The target is a TIL domain-containing protein from hard ticks (Ixodidae), possibly a single domain of it: MRQRFKSSLSPTSEGGSSGGSSFPACGPGEVFKECESSSCGELSCAKPEPTDECSRDCAYQCFCDRGLYRNSLGICVPLARCDRPPAA

The starting design is a 94-residue minibinder: SPEEFRNRLVDVLMRAGKRLGERLEEGEEGYVAFAREVMRRMGVPMSIIIHPEAPNLVNIDITARDRGYTYFVEMRVEVKDGRVNTDILVEIRQ

Co-folded model of the target and the binder:
């Protein structure tokens, strides 16, 4: 079930003081990116090859860093450790 | 409870939305600051996707996960007639 919340407020003269200096730390192997396509901001073990078909969203979130791939558990790992086990 | 988390999420979003609206009224883009404030205050895995529709109007889609629940948020911030109007719709799913 959805719930809706509304407000209507006058701006203050001080211009907000939230200028927060820190943000949530990303997990291991992640970097925070600004307005990145969720489908092209990182690679995944399921689709390790880059594609020219990117989603048209603008996500502010942590993404796997270069050289890492998000596995099925949501963890950024090197390609050799993707969810296709090396077994040998 | 999921209702307590939702209420805290809404409170954080209302406060951050007001600051975002103030920046928009001043002609500044405040989207990174909004995302950072919300993520810092909530402290949970989140995705924030911002869709500016006009200089004074933005839609924001937020997903948060906490203790087995997922919270889907549709948020709209509009600056009109010297006021910051914030509309937040939250759906909770397990």
């Amino acid at each position: 079930m959805r719930q809706r919340f509304k407000s209507s407020l006058s701006p203050t003269s001080e211009g907000g003081s939230s200028g927060g200096s820190s943000f949530p730390a990303c997990g291991p192997g992640e970097v925070f990116k600004e307005c990145e396509s969720s489908s092209c901001g990182e690679l995944s073990c399921a689709k390790p090859e880059p594609t020219d078909e990117c989603s048209r969203d603008c996500a502010y979130q942590c993404f796997c860093d270069r050289g890492l791939y998000r596995n099925s558990l949501g963890i950024c790992v090197p390609l050799a450790r993707c969810d296709r086990p090396p077994a040998a | 409870s999921p209702e307590e988390f939702r209420n805290r999420l809404v409170d954080v979003l209302m406060r951050a939305g007001k600051r975002l609206g103030e920046r928009l009224e001043e002609g500044e883009e405040g989207y990174v600051a909004f995302a950072r404030e919300v993520m810092r205050r909530m402290g949970v895995p989140m995705s924030i996707i911002i869709h500016p529709e006009a200089p004074n109007l933005v839609n924001i889609d937020i997903t948060a996960r906490d203790r087995g629940y997922t919270y889907f948020v549709e948020m709209r911030v509009e600056v009109k007639d010297g006021r910051v109007n914030t509309d937040i719709l939250v759906e909770i799913r397990q």

The site has two parts. The target's N-terminal stretch pairs with binder strand 4, while helix 1 covers target Phe5, Leu9 and Pro11. A second target strand, from Cys58 to Gln61, pairs with binder strand 1, while helix 2 lies over target Tyr60 and its neighbours. All structures here are modelled, and every binding outcome is a prediction drawn from them, not a measurement.

The first variant is Glu91Asp, in strand 4, where the glutamate forms a salt bridge with target Arg2. The predicted interaction is essentially unaffected, and the starting design remains the best so far. Asp91 loses the bridge, but it and binder Ile92 each gain a hydrogen bond to the backbone of target Met1, which may compensate.

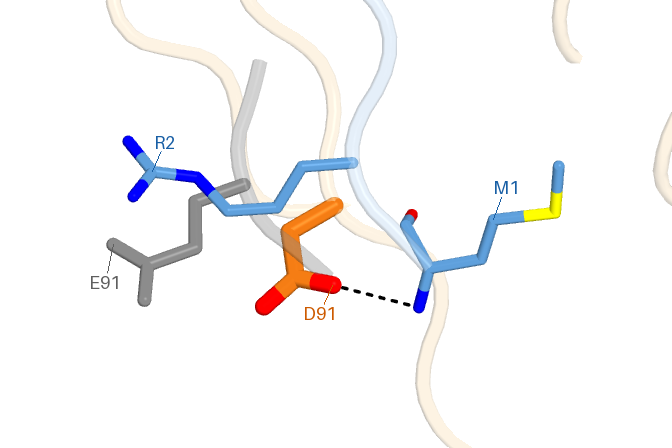
Glu91Asp beside target Met1 and Arg2, with the old side chain gray, the new one orange and target residues blue. Each close-up shows one of several predicted models, with close polar atoms joined by dashes; the discussion ignores those that don't recur across predictions.

In Lys18Arg/Thr86Ile, the helix 1 lysine rests on target Leu9, and the strand 4 threonine pairs through its backbone with target Ser7. The computed outcome is strongly positive for binding, and both replacements are carried forward. Arg18 also reaches target Thr12, Ile86 keeps the pairing, and helix 2 gains contacts with target Cys35, Cys58 and Tyr60. Arginine's longer reach or isoleucine's hydrophobicity may seat the binder better, but their contributions are not separated.

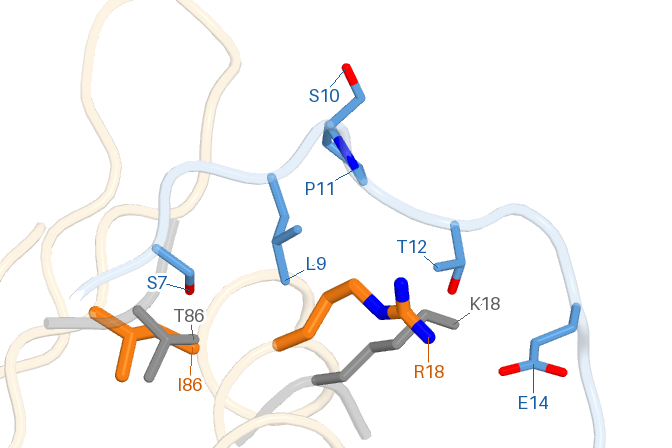
Lys18Arg/Thr86Ile with target Ser7 and Leu9 through Thr12.

Ile86Glu/Glu91Gln changes two strand 4 residues, one paired with target Ser7 and the other bridged to target Arg2. The predicted verdict is a large loss. Glu86 keeps its pairing, Gln91 only grazes the target, and packing on target Phe5, Cys35 and Cys58 thins. Since Glu91Asp gives up the same bridge without cost, the charge at position 86 is the likelier cause.

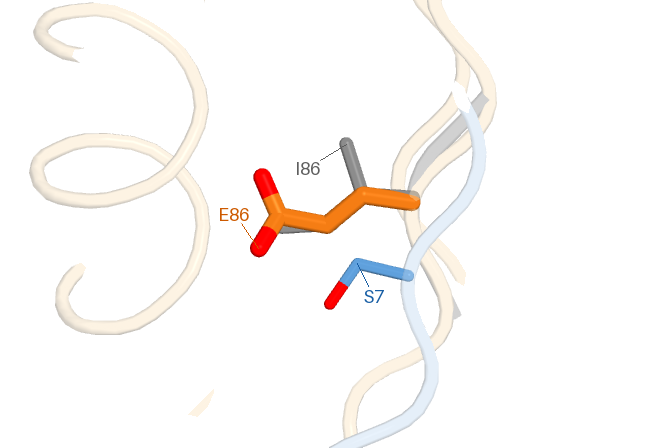
Ile86Glu beside target Ser7.

Glu28Ala/Val90Ile replaces a helix 2 residue lying against target Cys35 and Cys58, and a strand 4 residue that pairs with target Gln3 and touches Phe5. The modelled interaction suffers. Ala28 hardly reaches the target, Ile90 adds packing on Gln3, and binder Glu91 loses its salt bridge. Lost cover over the cysteines or crowding by isoleucine could be responsible.

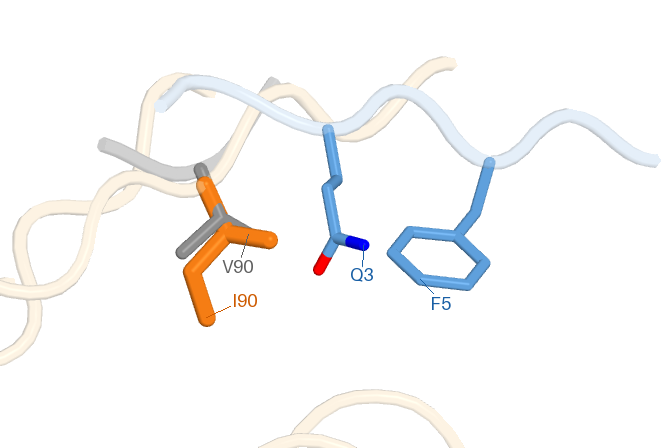
Val90Ile with target Gln3 and Phe5.

In Ile48Met/Arg83Asn, the strand 1 isoleucine pairs with target Tyr60, while the strand 4 arginine hydrogen-bonds to target Ser8 and Ser10 and touches Leu9. Against the best design so far, the computed outcome is strongly negative. Met48 adds packing on Tyr60, Asn83 retains only Leu9, and binder Tyr31, Ser47 and Ile88 each lose a contact. Changes appear in both parts of the site, so neither replacement can be singled out.

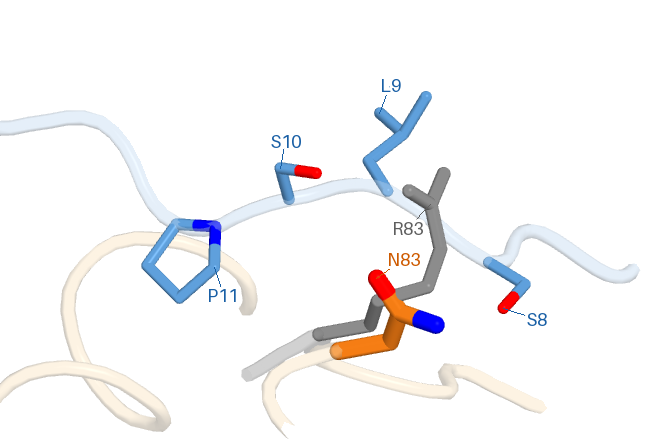
Arg83Asn with target Ser8, Leu9, Ser10 and Pro11.

Met46Ala/Ile50Leu alters strand 1, where the methionine just brushes target Tyr60 and Gln61 and the isoleucine pairs with target Cys58. The prediction is a large loss. The contacts do not explain it, since the pairing survives and Leu50 adds packing on Tyr60. The binder's own packing may suffer, as alanine is much smaller than methionine and leucine favors strands less than isoleucine does.

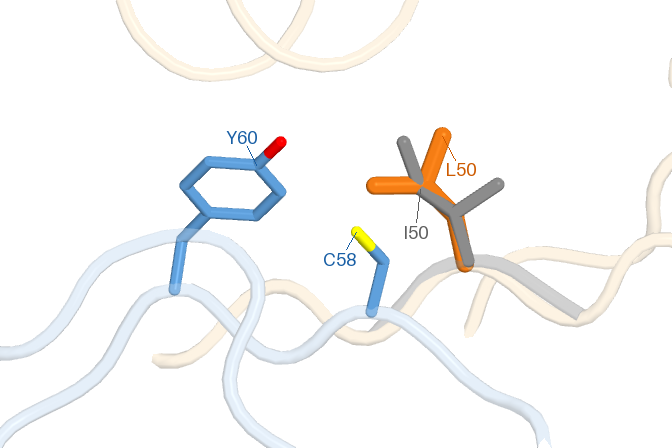
Ile50Leu with target Cys58 and Tyr60.

Arg40Lys replaces a helix 2 residue that hydrogen-bonds to target Ser18. The predicted interaction is little changed, and the variant is not kept. Lys40 bonds to the backbone of target Gly20 instead, suggesting that this glycine- and serine-rich loop accommodates either long, basic side chain.

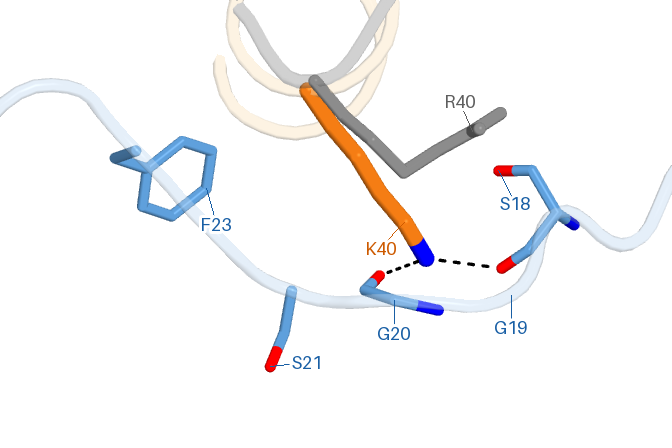
Arg40Lys beside the target loop from Ser18 to Phe23.

In Glu22Asp/Ile49Asn, the helix 1 glutamate contacts target Pro11 and the Thr12 backbone, and the strand 1 isoleucine lies across target Ser38, Asp57 and Ala59. The computed outcome is strongly negative for binding. Asp22 preserves its contacts, whereas Asn49 gains a hydrogen bond to Asp57 but leaves Ser38, and binder Ser47 loses its bond to target Gln61. The likelier cause is position 49, where a polar bond may poorly repay the loss of a branched, hydrophobic side chain.

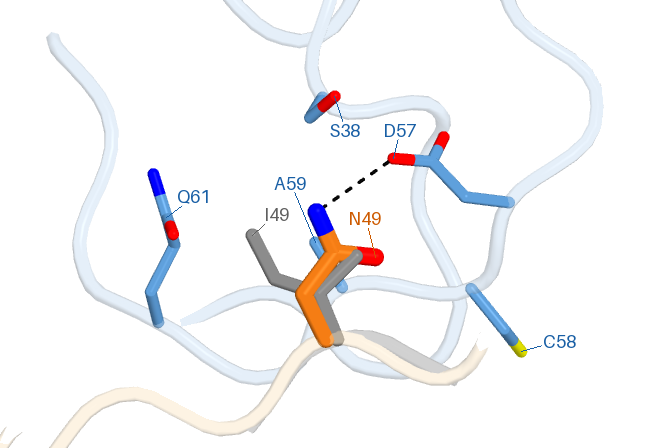
Ile49Asn with target Ser38, Asp57, Cys58, Ala59 and Gln61.

Val32Asn changes a helix 2 residue that sits against target Tyr60 and hydrogen-bonds to it through the backbone. The predicted verdict is a gain, and this variant becomes the best design so far. Asn32 keeps those contacts and adds a side-chain hydrogen bond to Tyr60, while binder Ile48 takes up packing on the tyrosine and Tyr31 gives it up. The amide probably suits a partner that offers polar groups as well as a ring.

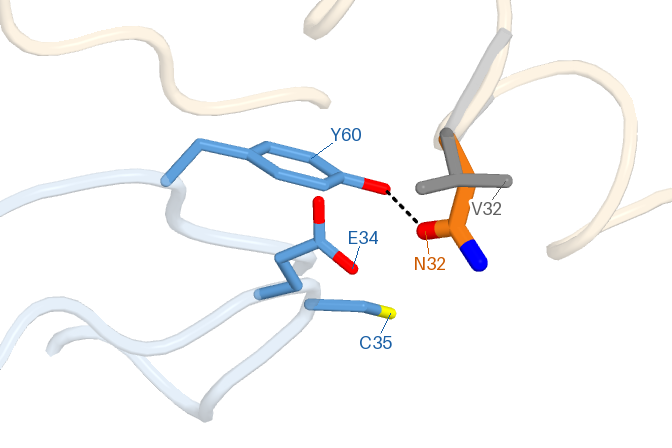
Val32Asn with target Glu34, Cys35 and Tyr60.

Val84Ile enlarges a strand 4 residue paired with target Leu9. The modelled interaction is about the same, so valine stays. Ile84 reaches target Pro11 and binder Ile92 pairs with target Met1, but binder Arg83 comes off Leu9, and these changes may cancel.

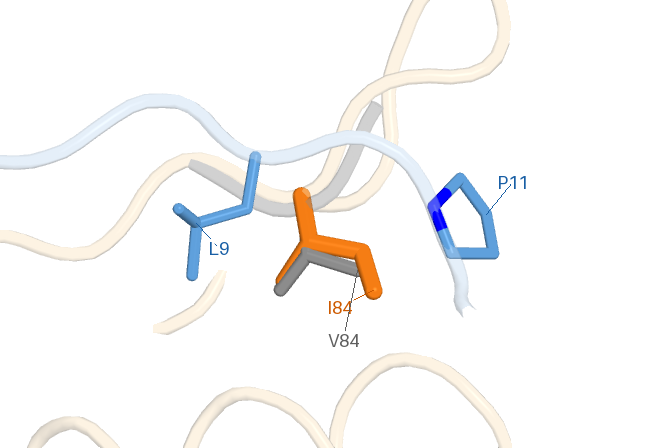
Val84Ile with target Leu9 and Pro11.

Leu89Glu replaces the strand 4 residue lying against target Arg2 and Arg4. The computed outcome is flat, and the variant is set aside. Glu89 forms salt bridges with both arginines, while binder Glu91 loses its packing on Arg2. The new ion pairs may only just repay the cost of taking charged groups out of water.

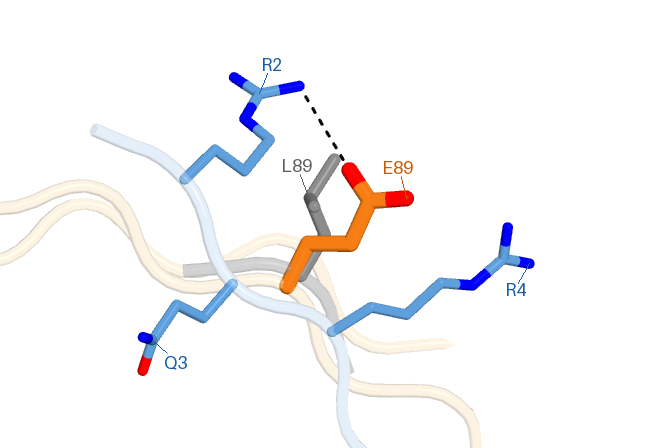
Leu89Glu with target Arg2, Gln3 and Arg4.

Gly43Arg changes a binder loop residue with no lasting target contact. The prediction is neutral, and glycine is retained. The arginine also finds no stable partner, presumably because the loop lies too far from the target.

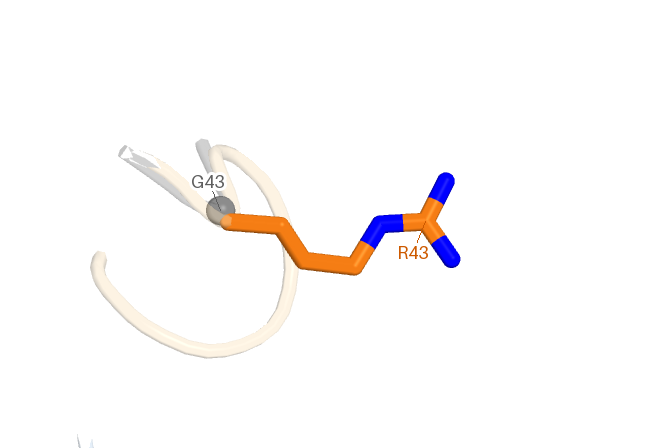
Gly43Arg, with no target residue near enough to be drawn.

In Arg83Phe/Leu89Tyr, both on strand 4, the arginine contacts target Ser8, Leu9 and Ser10, and the leucine touches target Arg2 and Arg4. The predicted interaction is essentially unaffected, and neither replacement is kept. Phe83 retains only Leu9, Tyr89 adds a hydrogen bond to Arg4, and some packing on target Arg2, Phe5 and Thr12 disappears. Unless the tyrosine compensates, Arg83's hydrogen bonds are dispensable, so their loss alone probably does not explain the Ile48Met/Arg83Asn result.

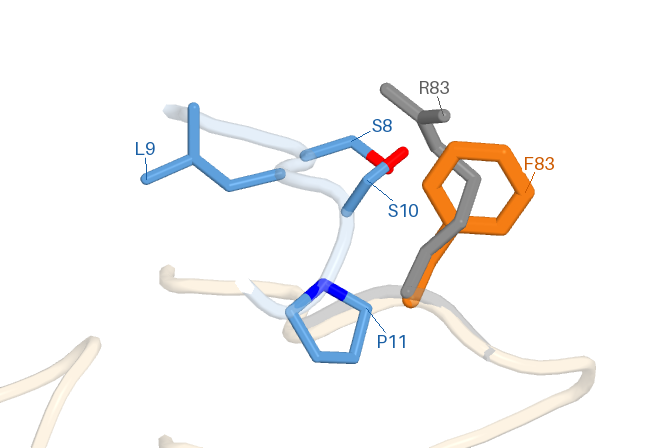
Arg83Phe with target Ser8, Leu9, Ser10 and Pro11.

Met39Ile/Ile92Thr replaces a helix 2 residue nestled among target Phe23, Phe32 and Tyr60, and a strand 4 residue that grazes target Met1. The computed outcome is flat, leaving the best design so far unchanged. Ile39 reaches only Phe32, while Thr92 pairs with the Met1 backbone. Either methionine's wider reach matters little or the added pairing offsets its loss.

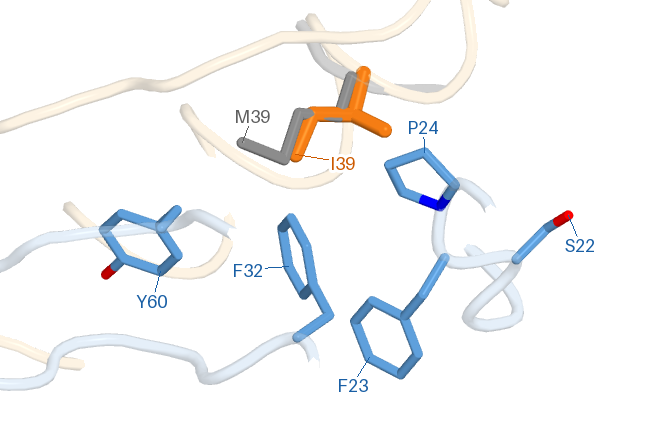
Met39Ile with target Phe23, Pro24, Phe32 and Tyr60.

Arg6Lys changes a helix 1 residue that hydrogen-bonds to target Gln3 and rests on Phe5. The predicted verdict is neutral, so arginine stays. Lys6 keeps both contacts and adds packing on Gln3, probably because it too offers a long aliphatic stem with a donor at the tip.

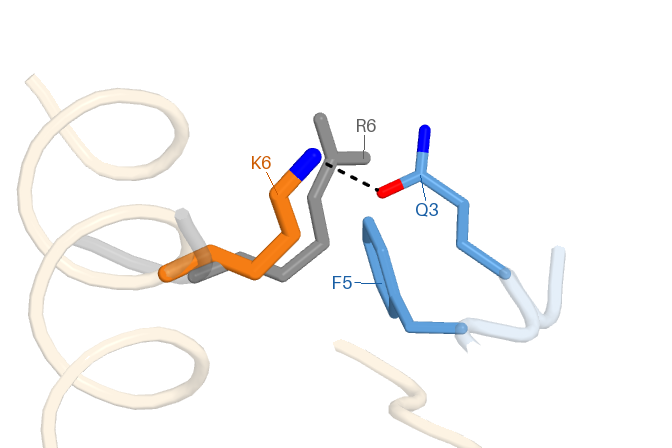
Arg6Lys with target Gln3 and Phe5.

Asp87Glu lengthens a strand 4 residue that touches target Arg4 and Lys6 and forms a salt bridge with the former. The modelled interaction is little changed, and the replacement is not adopted. Glu87 preserves the bridge and the Lys6 contact, suggesting that these flexible partners accept either acid.

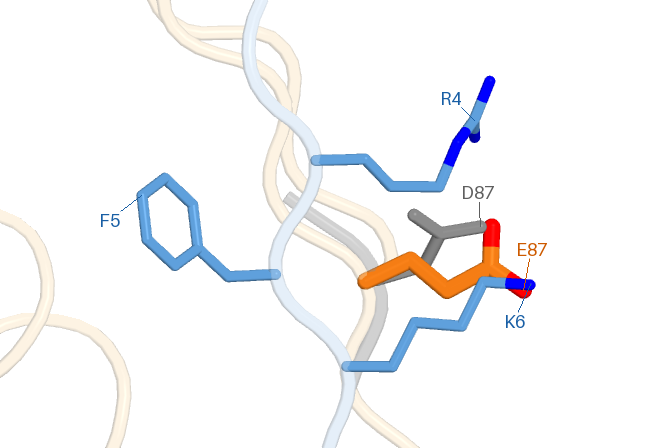
Asp87Glu with target Arg4, Phe5 and Lys6.

Glu22Arg reverses the charge of the helix 1 residue that contacts target Pro11 and the Thr12 backbone. The computed outcome is flat, and glutamate is retained. Arg22 keeps only Pro11, while binder Arg18 and Arg83 lose contacts with target Thr12 and Ser10, respectively. Contacts with these two polar loop residues appear to contribute little.

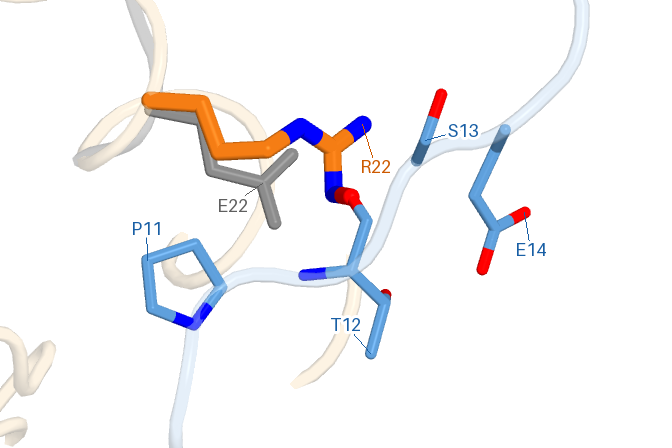
Glu22Arg with target Pro11, Thr12, Ser13 and Glu14.

Arg8Glu/Val84Ile changes a helix 1 residue with no persistent target contact and the strand 4 residue paired with target Leu9. The prediction is neutral, and the variant is not kept. Glu8 stays clear of the target and Ile84 repeats the contact changes it produces alone, so the charge at binder position 8 seems unimportant.

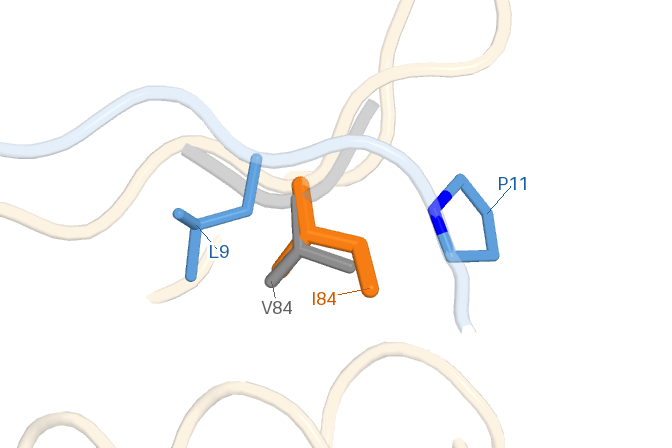
Val84Ile with target Leu9 and Pro11.

The best design overall carries Lys18Arg/Val32Asn/Thr86Ile. It is predicted to bind far better than the start, with a confidently modelled interface: SPEEFRNRLVDVLMRAGRRLGERLEEGEEGYNAFAREVMRRMGVPMSIIIHPEAPNLVNIDITARDRGYTYFVEMRVEVKDGRVNIDILVEIRQ

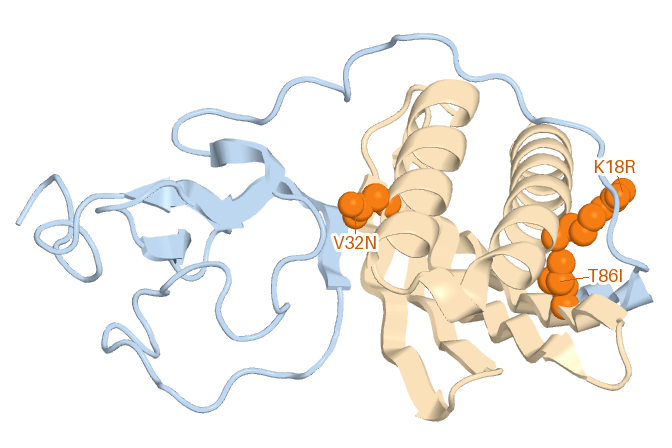
The final complex, with the target pale blue, the binder pale orange and the side chains that differ from the start as orange spheres.

The predictions favor a binder that pairs with both target strands, through positions 84, 86, 88 and 90 along the N-terminal stretch and positions 48 and 50 at target Tyr60 and Cys58. They favor hydrophobic, branched side chains along these pairings, with isoleucine at 48, 49 and 50, and Ile86 together with Arg18. Around target Tyr60, they favor nonpolar packing supplemented by a hydrogen-bonding amide at binder position 32. Binder Val10, Met14 and Ile88 cover target Phe5 in the final model, although their side chains go untested.

Positions 6 and 40 accept either arginine or lysine, 87 and 91 either acid, and 8, 22, 43 and 89 tolerate changes of charge. Added salt bridges to the target's N-terminal arginines bring no predicted gain. The changes to avoid are a charge at 86, a polar residue at 49, and the combinations Ile48Met/Arg83Asn, Met46Ala/Ile50Leu and Glu28Ala/Val90Ile. Every predicted loss comes from a double replacement, so blame on any single position remains an inference.